Side-chain replacements in a nanobody designed against a bacterial response regulator

Target, a bacterial response regulator (possibly a single domain): MLQILLIEDEQRIAELIKRGLEEQGYAVTVAFDGLTGKKLAIGNQYDIIITDIILPSINGIDLCKQIRNVKPDVPINVVCF

Starting nanobody, numbered sequentially along the chain: QVQLVETGGGLVQPGGSLRLSCAASGFTFIPILMGWARQVPGKGLEWVSYINYGGDSDYQDSVKGRFTISRDNAKSTVYLQMNSLKPEDTAVYYCATLAVDLDTQRISSSWGQGTQVTVSS

Co-folded model of the target and the binder:
């Protein structure tokens, strides 16, 4: 079973994503803030890390586009909106 | 990669209605989450409404009771019915999705290019 860390501070969105992923057979751990998420990501083995999915700032949209264009130092299993 | 196309934006008077559509296409995928965020002039991006594959949805407080999100799984399309529009709803509306690629088992996100909604007298 693939293990997912979901870092999302909006609880309503996090629950929508968690349920959707669980229906597809993923195991999901949720962190509601970046500090907790970072600690979990460092201390544990996850197959996929999902962060900043739904509420990018204007700079966050540009950052996500920049990350998608950035070379392979971006973790392949980190999803950024 | 999933491609998203938004339609339905435009100019409307206060109290009016618009229906946005977002059609997703690409390789075989499951849209775990689809929905809308908006860029309000002079403010940052804010979420509007999202719906997951199972049909569960939620709304930002400022639009509850006025906006309704729905989906058509056969067409891979999500809709946003916007009623009782106010000038503060003026924004660029972006469709977004989080999806599983069934061939590779990868999870990816995509955003549309946006559609302008203007609510003005």
């Amino acid at each position: 079973m693939l293990q997912i860390l979901l870092i999302e501070d909006e609880q309503r969105i996090a629950e929508l994503i968690k349920r959707g992923l669980e229906e597809q057979g993923y195991a999901v751990t949720v962190a509601f803030d970046g500090l907790t998420g970072k600690k979990l990501a460092i201390g544990n083995q996850y197959d996929i890390i999902i962060t900043d999915i739904i509420l990018p700032s204007i700079n966050g949209i540009d950052l996500c586009k920049q990350i998608r264009n950035v070379k392979p130092d971006v973790p392949i299993n980190v999803v950024c909106f | 990669q999933v491609q998203l196309v938004e339609t339905g934006g435009g100019l409307v008077q206060p109290g009016g209605s618009l229906r946005l559509s977002c059609a997703a296409s690409g390789f075989t995928f499951i849209p775990i989450l689809m929905g809308w965020a908006r860029q309000v002039p002079g403010k940052g991006l804010e979420w509007v409404s999202y719906i997951n594959y199972g049909g569960d949805s939620d709304y930002q407080d400022s639009v509850k009771g006025r906006f309704t999100i729905s989906r058509d799984n056969a067409k891979s399309t999500v809709y946003l019915q916007m009623n009782s529009l106010k000038p503060e709803d003026t924004a660029v509306y972006y469709c977004a999705t989080l999806a599983v690629d069934l061939d590779t088992q990868r999870i990816s996100s995509s955003w549309g290019q946006g559609t302008q909604v203007t609510v003005s007298s």

All structures and changes in binding described here were computed, and none was measured.

(1) I30V/S109A was applied to the starting nanobody, whose I30 lay against target Q24 and S109 against target F81. Predicted binding was essentially unchanged, so the start remained the template, the best design so far and the basis for the next. V30 only grazed target Q24, A109 met target I53, and nanobody W111 left target F81. New backbone hydrogen bonds from CDR3 to target Y26 and N77 may have offset the losses.

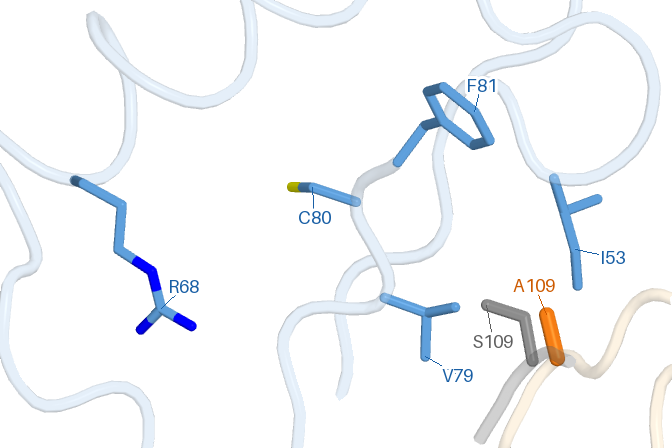
S109A near target I53 and F81, with the old side chain gray, the new one orange and target residues blue. Here and below, any dashes link polar atoms that lie close in one sampled model; the discussion ignores those that don't recur across predictions.

(2) Before I30Y/Y53W/D58T, nanobody I30 contacted target Q24, Y53 brushed the same glutamine, and D58 rested on target R12. The design was predicted to bind about as well as the template and was not kept. Y30 still met target Q24, W53 found no lasting partner, and T58 touched target R12 and L16. The larger rings apparently buried little additional surface.

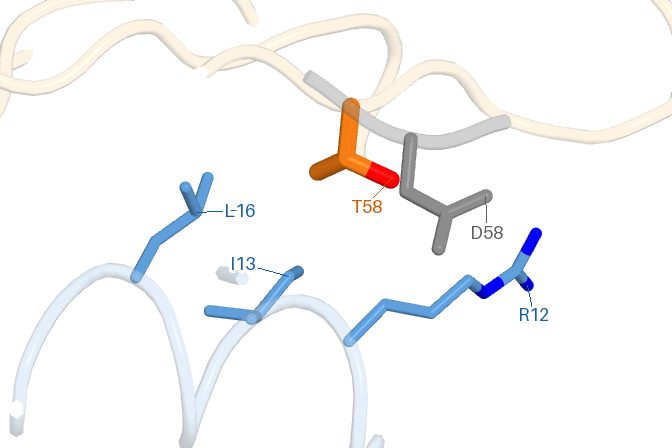
D58T beside target R12, I13 and L16.

(3) Y50V/D56L replaced a CDR2 tyrosine lying on target I13 and I54 and an aspartate salt-bridged to target R19 but close to acidic E23. Computed binding stayed level, and the template was retained. The nanobody shifted, placing V50 on target F81 and L56 on target L16. Its D58 gained a salt bridge to target R12, while N52 lost a hydrogen bond to the target backbone, suggesting an even exchange of contacts.

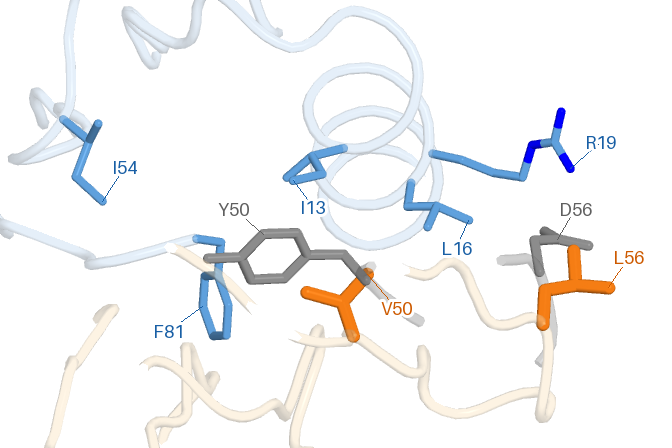
Y50V/D56L with target I13, L16, R19, I54 and F81.

(4) I32V/T97N/I107T altered nanobody I32, which covered target G20 and L21; T97, which skimmed target F81; and I107, which lay among target I48, I50 and V79. No appreciable change in binding was predicted, and the template stood. V32 kept both partners, and N97 had no stable contact. T107 held target I50 and hydrogen-bonded to target N77, perhaps compensating for its smaller nonpolar surface.

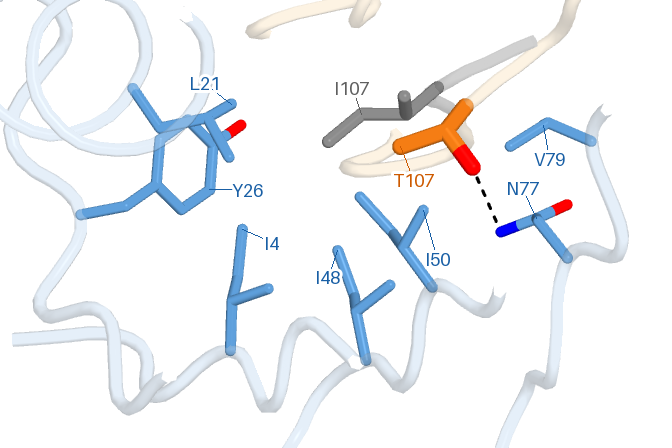
I107T among target I48, I50, N77 and V79.

(5) N52M/D58Y/L98V replaced an asparagine hydrogen-bonded to the backbone of target L16, an aspartate against target R12, and a leucine touching target I17, I53 and F81. Predicted binding was much weaker, and the design was dropped. It could not be placed reliably on the target. A methionine side chain cannot donate the asparagine's hydrogen bond, but crowding by Y58 or the shorter reach of V98 could also have been responsible.

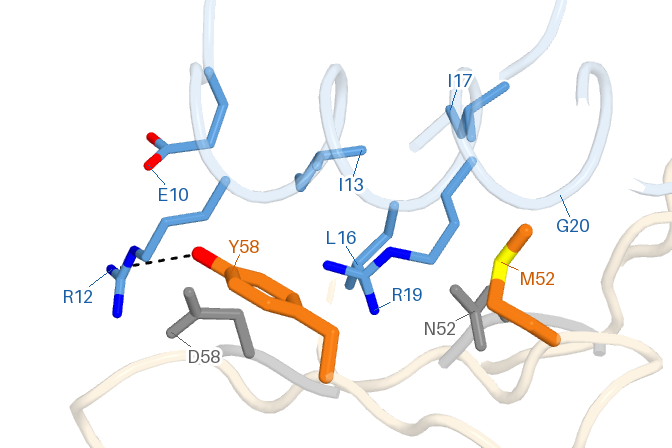
N52M/D58Y near target R12, I13, L16 and G20.

(6) Y50W/D56W put tryptophans in place of the tyrosine on target I13 and I54 and the aspartate paired with target R19. The model gave weaker binding, leaving the template as it was. W50 retained only target I54, W56 lay on target R19 without a salt bridge, and nanobody W47 lost target E10. The bulky rings probably fitted this helical surface poorly, and new polar contacts from nanobody D58 and Q105 did not make up the difference.

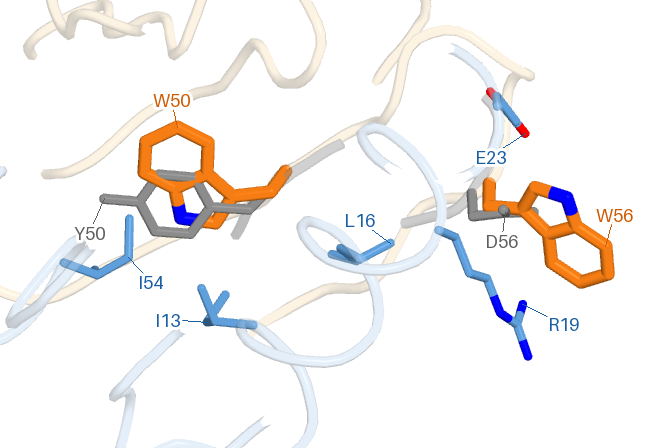
Y50W/D56W with target I13, R19, E23 and I54.

(7) L33F/S109F changed nanobody L33, seated on target L16, I17 and I54, and S109, next to target F81. Binding was predicted to be weaker, so the pair was set aside. F33 contacted target I13, L16, I17 and F81, and F109 spanned target V79 to F81. However, nanobody I30, W47 and W111 lost target Q24, E10 and F81, respectively. Accommodating one or both rings may have disturbed the surrounding interface.

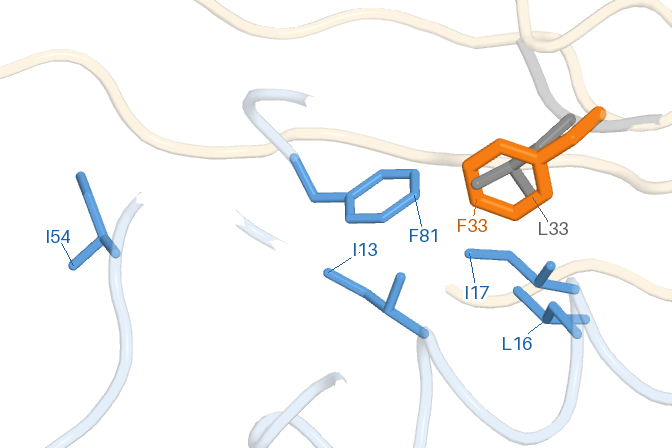
L33F amid target I13, L16, I17, I54 and F81.

(8) In D58T/L98R, the original aspartate adjoined target R12 and the leucine sat against target I17, I53 and F81. Far weaker binding was computed, and the design was discarded. No dependable complex emerged. Because D58T had been tolerated in design 2, the likelier cause was L98R, which would bring a charge into a hydrophobic cluster.

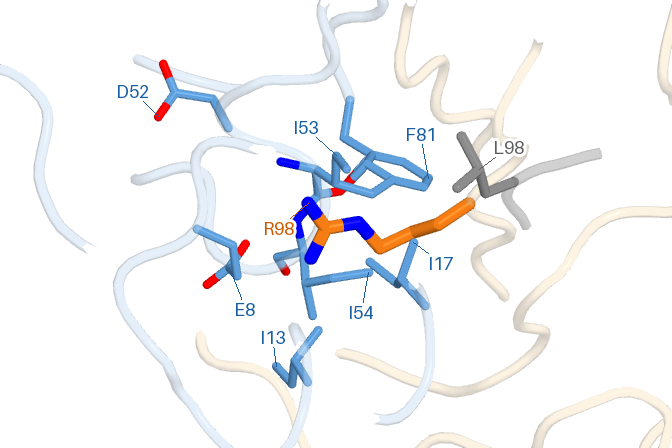
L98R laid onto the template's pose, near target I17, I53 and F81.

(9) V100I/L102K/Q105S lay in CDR3, where V100 and Q105 scarcely reached target Y26 and L102 had no consistent partner. Predicted binding was stronger, and this design became the template. All three new side chains contacted target Y26. S105 also hydrogen-bonded to it, and K102 lay against target Q24 and hydrogen-bonded to its backbone. Nanobody I107 exchanged target I48 for N77. Engaging the tyrosine through both packing and hydrogen bonding plausibly explained the gain, although no replacement was tested alone.

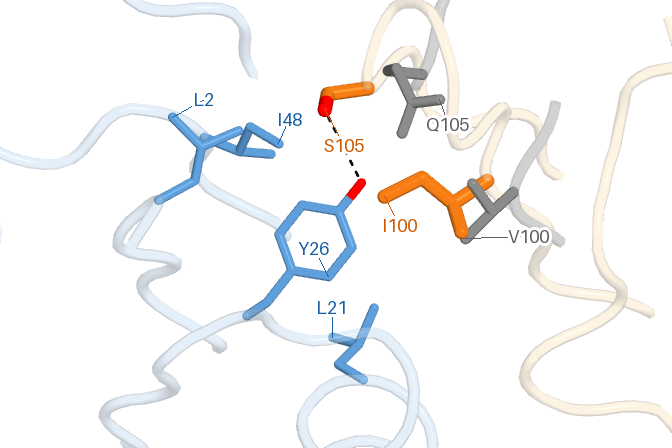
V100I/Q105S around target L2, L21, Y26 and I48.

(10) I32A/Y50R replaced the isoleucine over target G20 and L21 and the tyrosine that now rested on target I13 and F81. The prediction was for much weaker binding, and neither replacement was kept. The binding orientation was too uncertain to assign contacts. Alanine may have left the target helix uncovered, arginine may have brought charge to a nonpolar patch, or both.

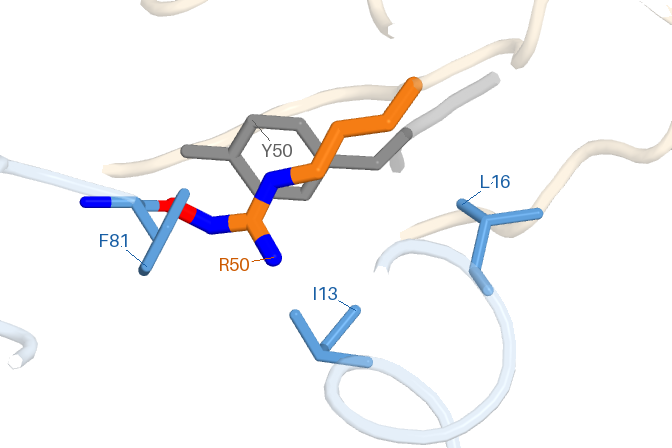
Y50R beside target I13, L16 and F81.

(11) G54D/I107V involved a glycine just within reach of target E23 and an isoleucine on target I50 and N77. Modelled binding was comparable to that of the template, which stayed in place. V107 touched the same two residues, and nanobody I100 gained target L21. D54 met target E23, where repulsion between the acids may have cancelled any benefit of closer packing.

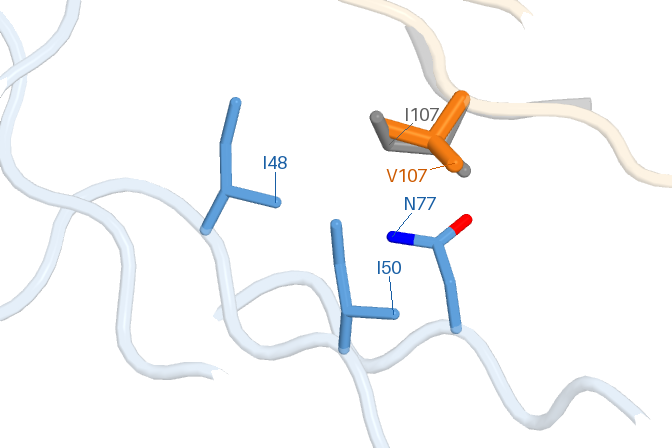
I107V with target I48, I50 and N77.

(12) L98I/S109F altered nanobody L98, then touching target I17 and F81, and S109, then touching target V79. This design had stronger predicted binding and was adopted as the template. I98 added target V79 to its partners and F109 covered target V79 and C80, although nanobody W111 lost a hydrogen bond to the target C80 backbone. Greater hydrophobic burial was the probable reason. The contrast with design 7, which also contained S109F, could reflect L33F there or the different CDR3 here.

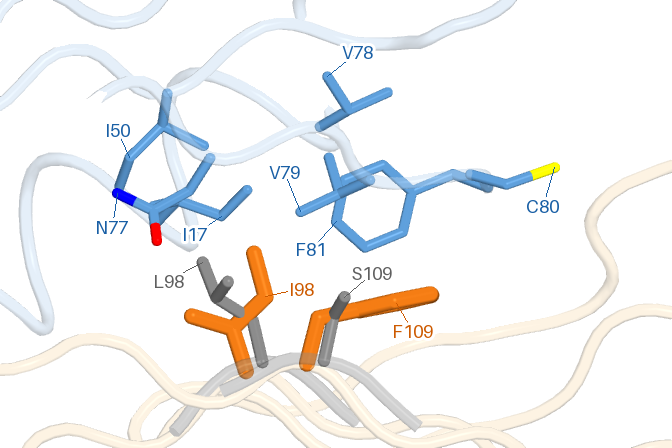
L98I/S109F near target I17, V79, C80 and F81.

(13) Y50N/D56I removed the ring lying on target I13 and F81 and the carboxylate paired with target R19. Computed binding became far weaker, and the template was retained. No reliable arrangement was obtained. Since valine and leucine had been tolerated here in design 3, on an earlier template, the polarity of N50 or the branching of I56 near the backbone may have been at fault.

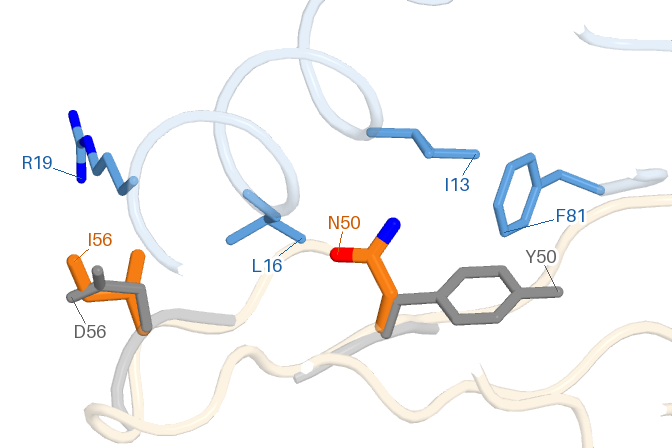
Y50N/D56I laid onto the template's pose, with target I13, L16, R19 and F81.

(14) S57N/D58E changed a serine in marginal contact with target L16 and the aspartate against target R12. The pair made little difference to predicted binding and was not carried forward. N57 remained peripheral, while E58 kept the negative charge beside target R12 and also reached L16. That addition was possibly balanced by nanobody I32 losing target G20.

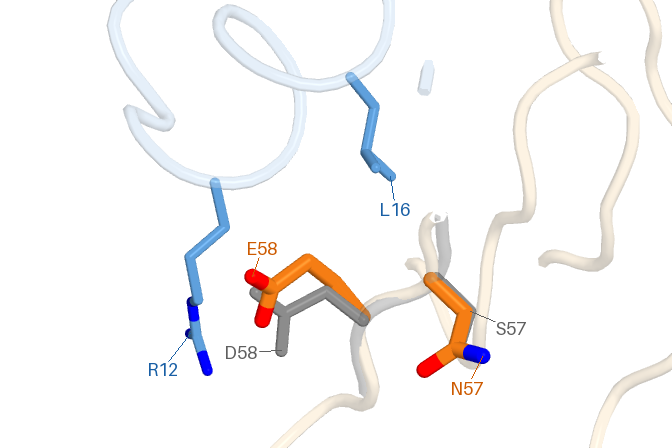
S57N/D58E beside target R12 and L16.

(15) Y53I/I98L replaced a tyrosine that grazed target E23 and Q24 and an isoleucine on target I17, V79 and F81. Stronger binding was predicted, making this the new template. Nanobody I53 settled on target G20, the restored L98 touched only target I17, and F109 extended to target F81. Target Q24 gained nanobody I32 but lost I30 and K102. Glycine leaves an open patch on a helix that an aliphatic side chain can cover, which may have helped, but the two replacements were not separated.

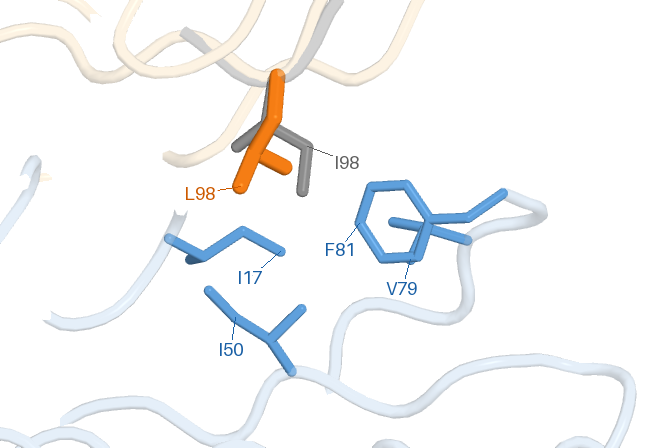
I98L among target I17, I50, V79 and F81.

(16) D58W/I107L replaced the aspartate on target R12 and the isoleucine on target I50 and N77. Predicted binding was much weaker, and the design was not retained. The complex could not be modelled with confidence. As in design 5, an aromatic residue at nanobody position 58 may have crowded the target helix, although the different shape of L107 could also have contributed.

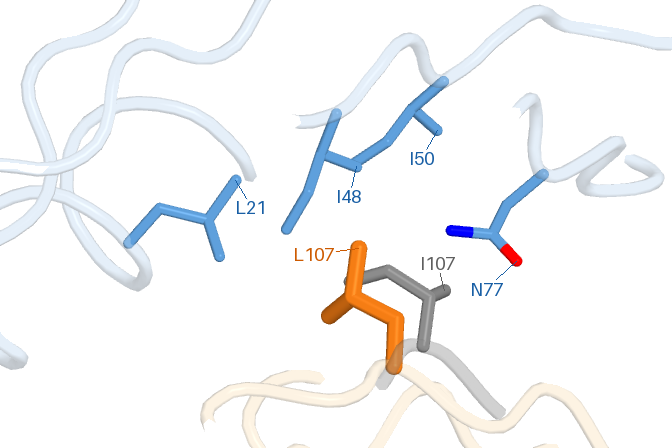
I107L near target L21, I48, I50 and N77.

The best was design 15, which differed from the start by Y53I/V100I/L102K/Q105S/S109F and had a confidently modelled interface with much stronger predicted binding. Its sequence was: QVQLVETGGGLVQPGGSLRLSCAASGFTFIPILMGWARQVPGKGLEWVSYINIGGDSDYQDSVKGRFTISRDNAKSTVYLQMNSLKPEDTAVYYCATLAIDKDTSRISFSWGQGTQVTVSS

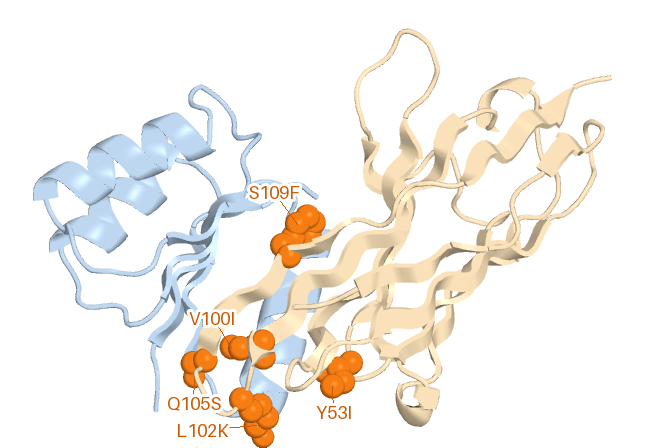
The final complex, with the target pale blue, the nanobody pale orange and side chains that differ from the start as orange spheres.

Overall, the predictions favored a binder that covered the target's hydrophobic helix and strand surfaces and placed polar groups around them. Aliphatic nanobody residues I32, L33, I53 and L98 covered target L16, I17, G20 and L21. Aromatic W47 and Y50 lay on target I13, and F109 on target V79 to F81. In CDR3, isoleucine at 100 and a small hydrogen-bonding serine at 105, introduced with K102, engaged target Y26. Nanobody position 107, facing target I50 and N77, accepted the beta-branched isoleucine, valine and threonine. Polar anchors included N52 on the target L16 backbone, D56 on target R19, and D61 and the Y59 backbone on target R12.

The predictions disfavored designs with charged or small polar residues at nanobody position 50, arginine at 98, aromatic residues at 58, or added ring bulk at 33 or at 50 and 56 together. Designs with alanine at 32, or methionine at 52 alongside valine at 98, also fared poorly. Each of these replacements was accompanied by others, so the individual cautions are inferences. Together they suggest keeping charge out of the hydrophobic core and extending contact at its edges with side chains that fit the available space.